# Mutating a helical minibinder against a YtkA-like domain

The surface this binder covers belongs to a YtkA-like domain-containing protein from Alphaproteobacteria. It runs across several β-strands and neighbouring loops, mixing hydrophobic side chains with polar and acidic ones. The 94-residue minibinder lays its first two helices over it.

Target sequence: MELDLSTTRPSSFKKFIVSVNSSLTPIAINKIHSWEIRVKTPDGRPVNDATITIIGGMPMHQHGMPTAPRVTKNLGQGRYLLEGMKFSMTGWWELIVQIDAGSFQDNVTFNLMLR

Starting binder: NLRFVYLLAKKYLNMVEKFLEEGKSDEEIRNAYKYALRKIVEFMGKEEELEEFKEDLEDLKNELENGESIEEFEIIYKRIAKIAEKVEKIIESQ

Predicted complex (target, then binder):
Amino acid sequence: MELDLSTTRPSSFKKFIVSVNSSLTPIAINKIHSWEIRVKTPDGRPVNDATITIIGGMPMHQHGMPTAPRVTKNLGQGRYLLEGMKFSMTGWWELIVQIDAGSFQDNVTFNLMLR
Amino acid sequence: NLRFVYLLAKKYLNMVEKFLEEGKSDEEIRNAYKYALRKIVEFMGKEEELEEFKEDLEDLKNELENGESIEEFEIIYKRIAKIAEKVEKIIESQ
């Protein structure tokens, strides 16, 4: 199975365009760090009123993240600081990003292959 | 969102089918089944429109956590697929 590793993707129902960026490059295993999540409408306007939750796991190993990352700051211009990211092992991780922005709700999945 | 739950169920069931076609190891298939079914049951359980299936979903969750064989997961898969068919009918009636 070939994985889409894009860090910018449209959400499942096309309500948003979502980008993710890790503060740790490359991502080191067992290192707590932060991500920036950027949420825009399809026509490029920032979404500043989103509530965002993250659900992560490894399909081949049946476990989630060792931490419970959460958005701690709204940085403006559609950007959100997600703190508490940590990955416990190498391999394929799946991250479901749930976005609630009042009138619109959607989800987007990102794949990571950590080496 | 009931439509998202339906799409999620279809996505993960398709993932397991692809792993079977690719000849992944029994352990990989078992792990993928468990992961997929766990996600589907979790998201279905959050939907108020699926309240009538709440006890069925809880039973499935318990069976899933105690299951070990691909055959056990296939039985659980078929039960979840039947619930997904009912979800589709609910969506179509809206």

Every structure and binding outcome here is computed, not measured. Each variant is made from the best design so far, called the reference, and compared with it. Mutations are always in the binder.

## Variant 1: p.Arg3Lys and p.Lys11Glu

Does this pair favour or disfavour binding?

Result: It strongly disfavours predicted binding. In the reference's helix 1, Arg3 rests against target Phe13 and Lys11 forms a salt bridge with target Glu94. The variant has no reliable placement. Setting one acid opposite another is the likely problem, though the mutations are not separated.

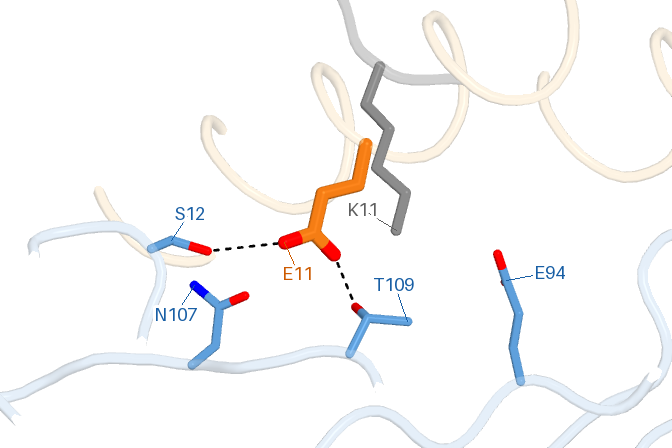
p.Lys11Glu near target Glu94, with the old side chain gray, the new one orange and target residues blue. These views use one predicted model apiece and draw its polar contacts as dashes; the text follows the consensus of the predictions, so the two can differ.

## Variant 2: p.Tyr12Phe and p.Ala32Leu

What happens to binding with these mutations?

Result: Predicted binding deteriorates sharply, and the docking becomes uncertain. Tyr12, in helix 1, hydrogen-bonds to target Glu94 in the reference, and phenylalanine lacks its hydroxyl. Leucine adds bulk in helix 2, where Ala32 grazes target Pro59. Either change could contribute.

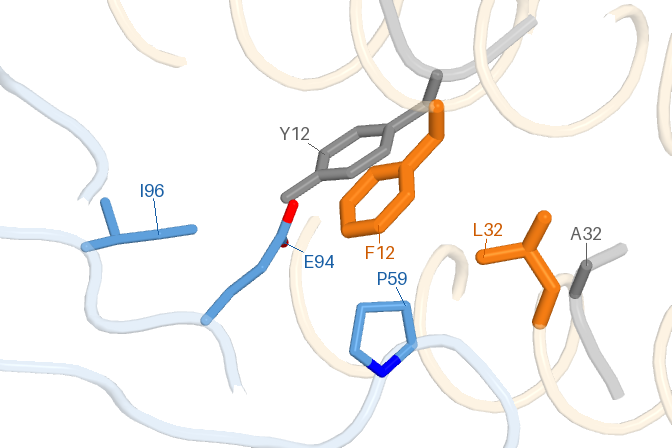
p.Tyr12Phe and p.Ala32Leu with target Pro59, Glu94 and Ile96.

## Variant 3: p.Met15Tyr and p.Tyr35Trp

Do these substitutions cost us any binding?

Result: Yes, a great deal in the prediction. Met15, in helix 1, normally nestles among target Met1, Pro59 and Trp92. Tyr35, in helix 2, covers target Gly57, Met58 and Pro59 and hydrogen-bonds to Glu94. No dependable complex emerges, perhaps because larger rings crowd this area.

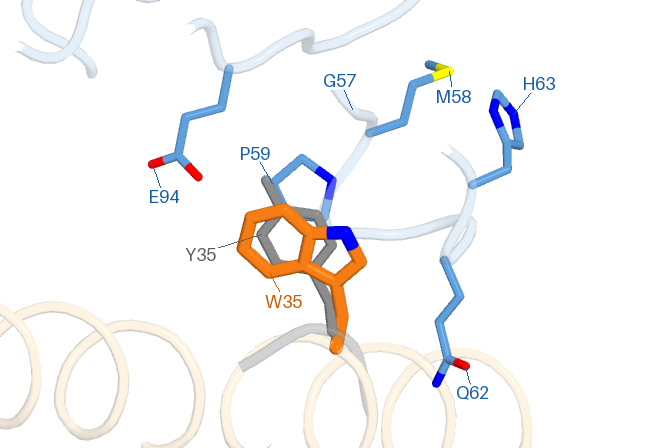
p.Tyr35Trp near target Gly57, Met58, Pro59 and Glu94.

## Variant 4: p.Tyr35Leu and p.Lys39Tyr

Is this variant predicted to bind more strongly?

Result: No, it appears far weaker, with no settled position on the target. Leucine gives up Tyr35's ring and hydroxyl. One turn along, tyrosine replaces a lysine that only brushes target Ile55 and Gly56. The pair alone cannot tell us which matters.

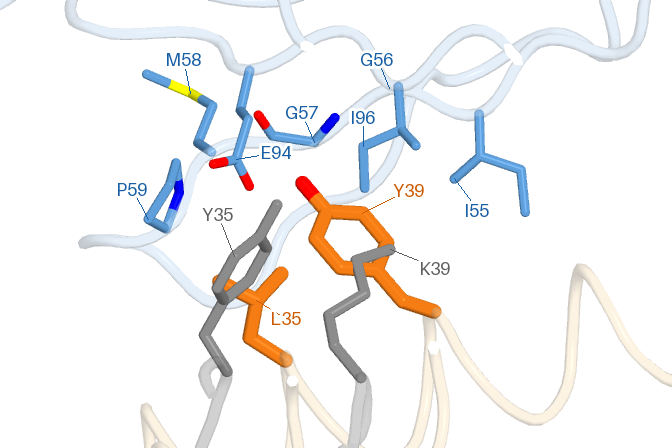
p.Tyr35Leu and p.Lys39Tyr with target Ile55, Gly56, Pro59 and Glu94.

## Variant 5: p.Phe4Tyr

Is binding increased, decreased or unchanged?

Result: Greatly increased in the prediction, so this becomes the reference. Tyr4, early in helix 1, keeps phenylalanine's contacts with target Phe13 and Asn107 and also reaches Ser12. A ring with a polar tip plausibly suits this partly polar patch, although no new hydrogen bond appears. Binder Asn31 loses its packing against target Gln62.

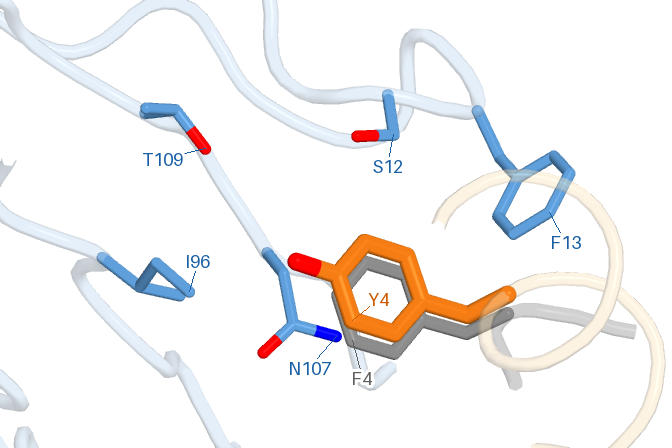
p.Phe4Tyr among target Ser12, Phe13 and Asn107.

## Variant 6: p.Glu42Met and p.Phe43Met

Which binds more strongly, variant or reference?

Result: The reference is predicted to be stronger. Phe43, in helix 2, lies across target Ile55, Ile96 and Gln98, whereas Met43 only skims Gln98. Position 42 grazes target Ile55 with either side chain. Losing the ring's broad contact is the likelier cause.

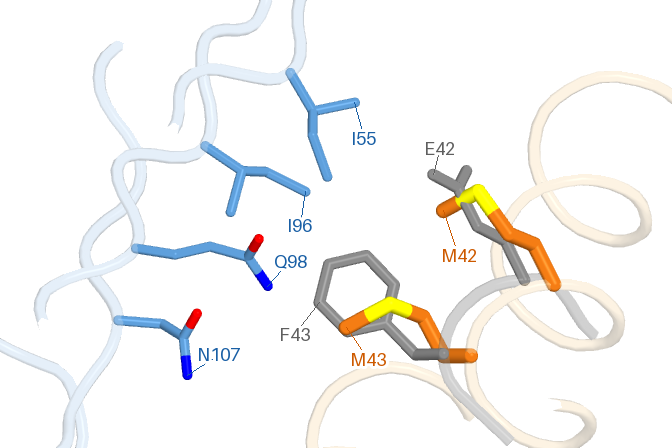
p.Phe43Met and p.Glu42Met with target Ile55, Ile96 and Gln98.

## Variant 7: p.Tyr35Leu

Does this mutation alone favour or disfavour binding?

Result: It heavily disfavours predicted binding, and the binder cannot be placed with confidence. This change is therefore enough to account for variant 4. Leucine probably cannot replace a side chain that both lies flat over target Gly57 to Pro59 and hydrogen-bonds to Glu94.

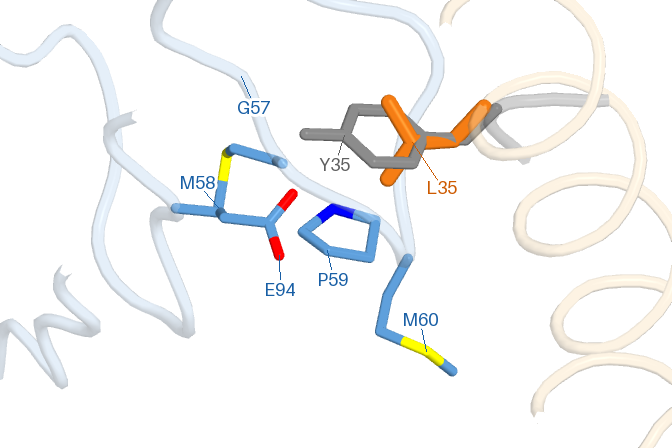
p.Tyr35Leu laid onto the reference pose, near target Gly57, Pro59 and Glu94.

## Variant 8: p.Glu22Asp

What does this mutation do to binding?

Result: Predicted binding deteriorates. Glu22, late in helix 1, leans on target Met1 and hydrogen-bonds to its backbone, while Asp22 hardly meets it. Binder Lys18 also loses target Met1, and binder Phe19 loses target Trp92. With the charge unchanged, side-chain length seems to matter.

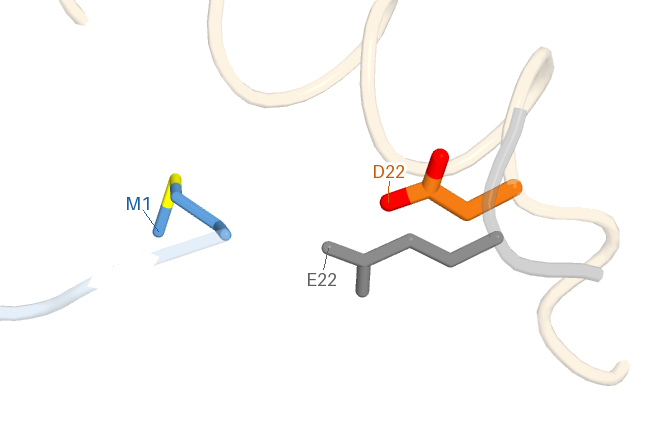
p.Glu22Asp beside target Met1.

## Variant 9: p.Phe43Glu

Is there a cost in binding?

Result: Yes, the predicted loss is large. Glu43 makes no lasting contact where phenylalanine covers target Ile55, Ile96 and Gln98, and binder Tyr4 slips off target Ser12. A carboxylate prefers water, which likely makes it a poor partner for isoleucines.

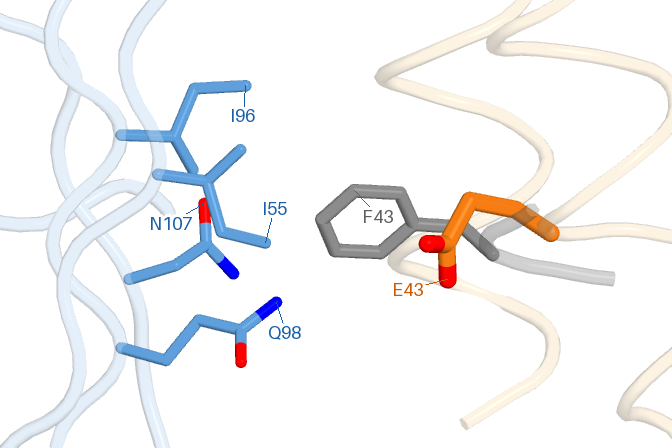
p.Phe43Glu with target Ile55, Ile96 and Gln98.

## Variant 10: p.Glu28Arg and p.Phe43Tyr

Is stronger binding expected from this pair?

Result: No, it looks much weaker, and its placement is unreliable. Arginine reverses the charge of Glu28, which meets target Met60 from helix 2. Tyrosine brings a hydroxyl toward the target isoleucines beneath position 43. Either could be responsible.

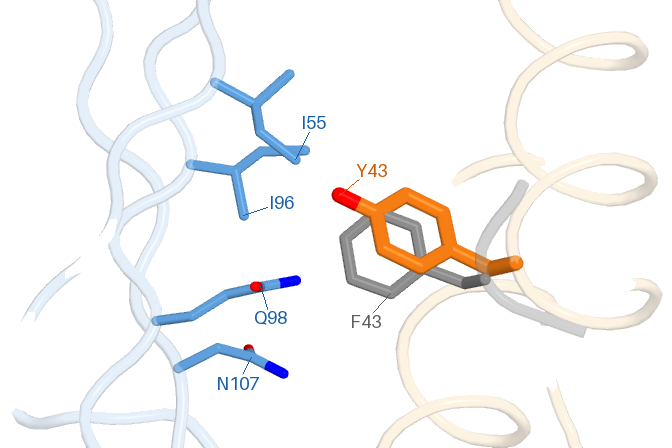
p.Phe43Tyr near target Ile55, Ile96 and Gln98.

## Variant 11: p.Glu22Gly and p.Asn31His

Does binding rise, fall or hold?

Result: It falls steeply in the prediction, leaving no trustworthy complex. Glycine removes the side chain that holds target Met1. Asn31, in helix 2, hydrogen-bonds to target Gln62 and the Met60 backbone in the reference, and histidine may not reproduce that geometry.

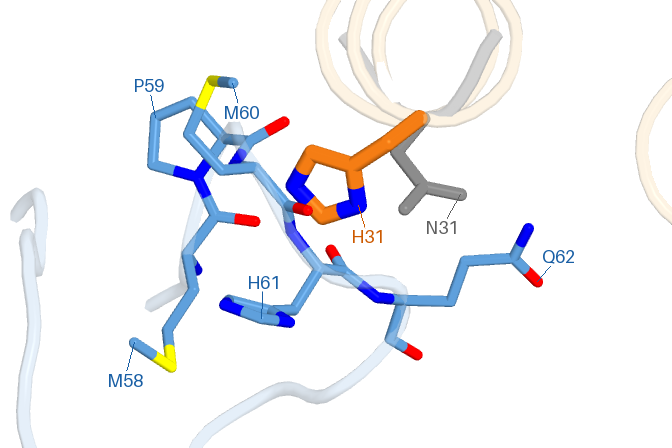
p.Asn31His laid onto the reference pose, by target Met60, His61 and Gln62.

## Variant 12: p.Leu7Ile and p.Phe19Trp

How does this pair rank against the reference?

Result: The reference is predicted to be far stronger, and the variant's docking is uncertain. In helix 1, Leu7 lightly touches target Ser12 and Phe13, while Phe19 fits against target Met1, Met60 and Trp92. Tryptophan may be too bulky, and β-branched isoleucine may suit the helix less well.

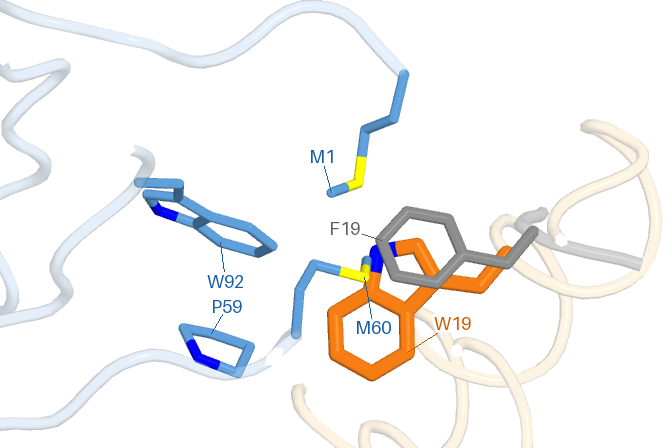
p.Phe19Trp among target Met1, Met60 and Trp92.

## Variant 13: p.Leu7Lys and p.Phe19Leu

Do these mutations favour or disfavour binding?

Result: They favour predicted binding, and both are carried forward. Lys7 settles against target Phe13, plausibly through its long aliphatic stem. Leu19 keeps target Met60 but releases Met1 and Trp92. Meanwhile binder Lys39 and Glu42 engage target Ile55, and binder Asn31 regains its packing with target Gln62. The whole interface may seat better, but neither mutation can be credited alone.

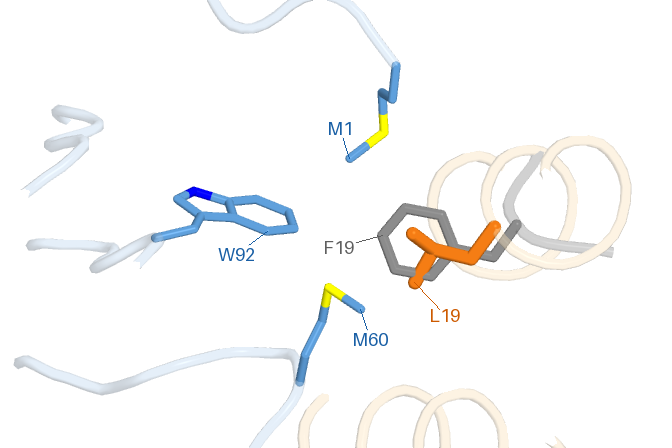
p.Phe19Leu with target Met1, Met60 and Trp92.

## Variant 14: p.Tyr4Arg and p.Glu22Leu

What becomes of binding here?

Result: It is predicted to deteriorate badly, with no convincing arrangement of the two chains. Arginine removes the ring that meets target Ser12, Phe13 and Asn107, and leucine's side chain cannot hydrogen-bond to target Met1. Both ends of helix 1 may lose their hold.

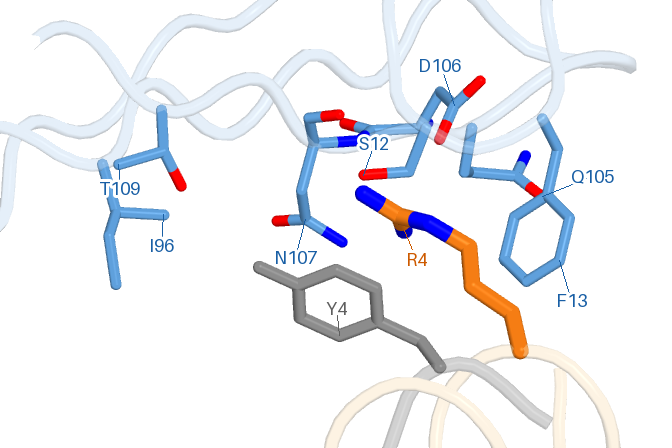
p.Tyr4Arg laid onto the reference pose, near target Ser12, Phe13 and Asn107.

## Variant 15: p.Glu22Asp

Does this mutation cost binding in the current reference?

Result: Yes, the predicted loss is large. This time Asp22 keeps both the packing and the backbone hydrogen bond with target Met1, so local contacts do not explain it. Farther off, binder Lys39 and Glu42 leave target Ile55, and binder Phe43 leaves target Gln98. Holding on with a shorter side chain may shift the binder.

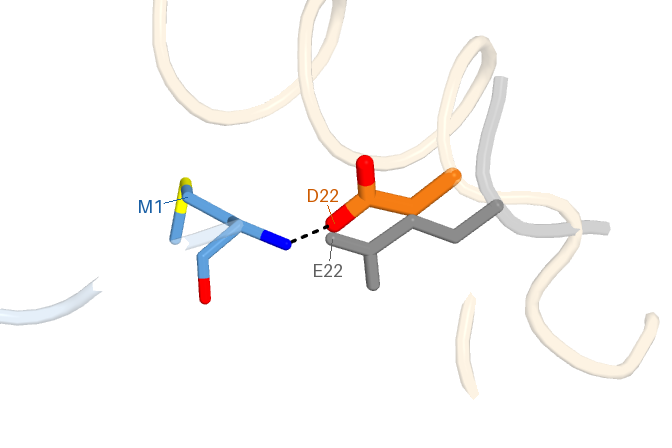
p.Glu22Asp next to target Met1.

## Variant 16: p.Lys24Leu

Is this variant predicted to bind more tightly?

Result: No, it appears weaker. Either residue, in the loop after helix 1, contacts target Met60. Binder Lys11 gains target Thr109 and binder Leu19 gains target Met1. However, binder Tyr4 loses target Ser12, binder Met15 loses target Met1, and the backbone hydrogen bond from binder Ala32 to target Pro59 disappears. These losses may outweigh the gains.

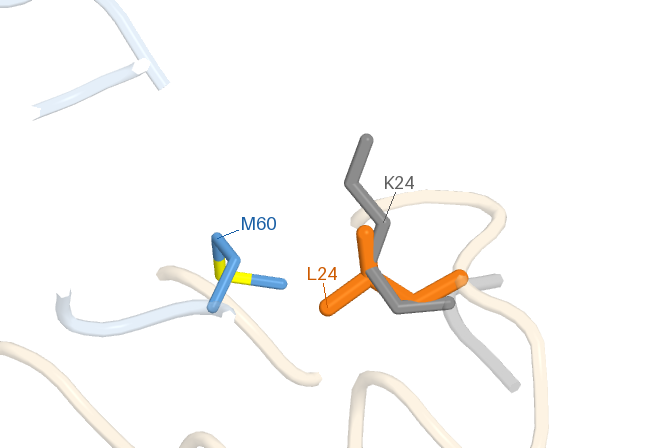
p.Lys24Leu beside target Met60.

## Variant 17: p.Ala32Leu and p.Glu63Met

Is binding increased, decreased or unchanged by this pair?

Result: Increased in the prediction, making this the reference. Leu32 only grazes target Pro59 and Met60, without alanine's backbone hydrogen bond, and position 63, in helix 3, has no stable target contact before or after. Binder Arg38 gains a hydrogen bond to target Gln62, but binder Met15, Lys24 and Asn31 each lose some packing. The contacts do not clearly explain the gain. Since Leu32 is tolerated here, suspicion in variant 2 shifts toward p.Tyr12Phe.

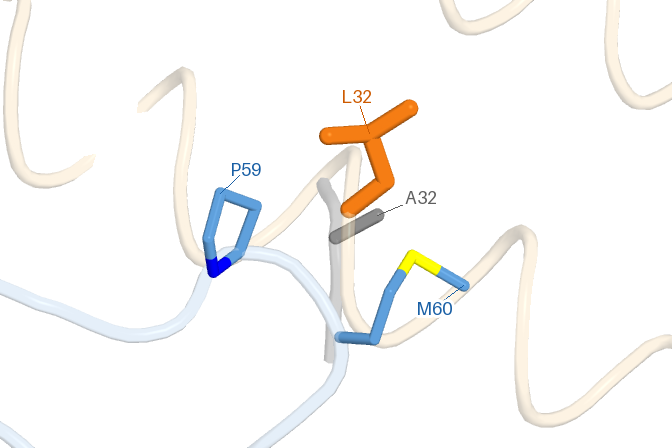
p.Ala32Leu near target Pro59 and Met60.

## Variant 18: p.Lys39Arg

Which is stronger, this variant or the reference?

Result: The reference is predicted to bind more strongly. Arg39 presses against target Ile55, where lysine only brushes Ile55 and Ile96, and binder Leu32 gains a backbone hydrogen bond to target Pro59. These added contacts leave the decline unexplained.

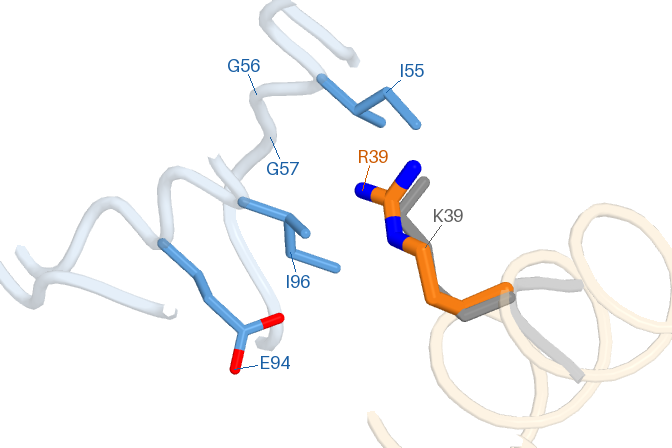
p.Lys39Arg near target Ile55 and Ile96.

## The final design

The best design is variant 17, which carries p.Phe4Tyr, p.Leu7Lys, p.Phe19Leu, p.Ala32Leu and p.Glu63Met. It is predicted to bind far better than the start, with a confidently modelled interface.

Final binder: NLRYVYKLAKKYLNMVEKLLEEGKSDEEIRNLYKYALRKIVEFMGKEEELEEFKEDLEDLKNMLENGESIEEFEIIYKRIAKIAEKVEKIIESQ

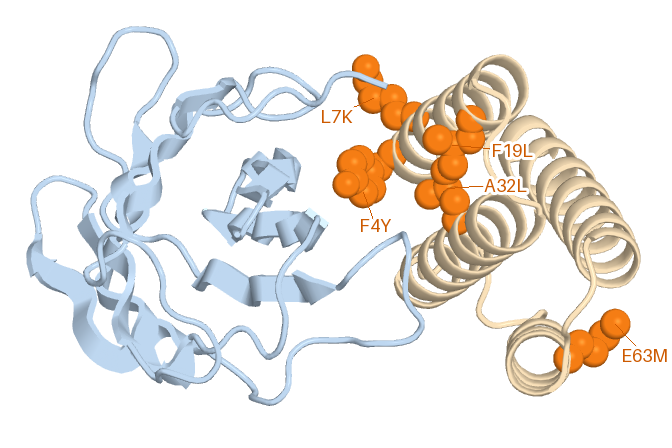
The final complex, with the target pale blue, the binder pale orange and side chains that differ from the start as orange spheres.

## What this target wants

The predictions favour aromatic side chains at well-separated binder positions: Tyr4 against target Ser12, Phe13 and Asn107, Tyr35 over target Gly57 to Pro59, and Phe43 on target Ile55, Ile96 and Gln98. Each has support from a single mutation.

Around target Glu94, they favour a positive charge and hydroxyl donors, supplied by binder Lys11, Tyr12 and Tyr35, although positions 11 and 12 are only tested in pairs. Target Met1, Met60 and Trp92 appear to suit medium-sized hydrophobic residues such as binder Met15 and Leu19. At the edges, binder Glu22 and Asn31 hydrogen-bond to the target backbone, Arg38 reaches target Gln62, and Lys7 lies along target Phe13.

The predictions argue against leucine at binder position 35, an acid at 43, aspartate at 22, leucine at 24 and arginine at 39. On evidence from pairs, they also discourage an acid facing target Glu94 and larger rings at binder positions 15, 19 and 35. A mutation that keeps or adds local contacts can still lower predicted binding, so judge each across the whole interface.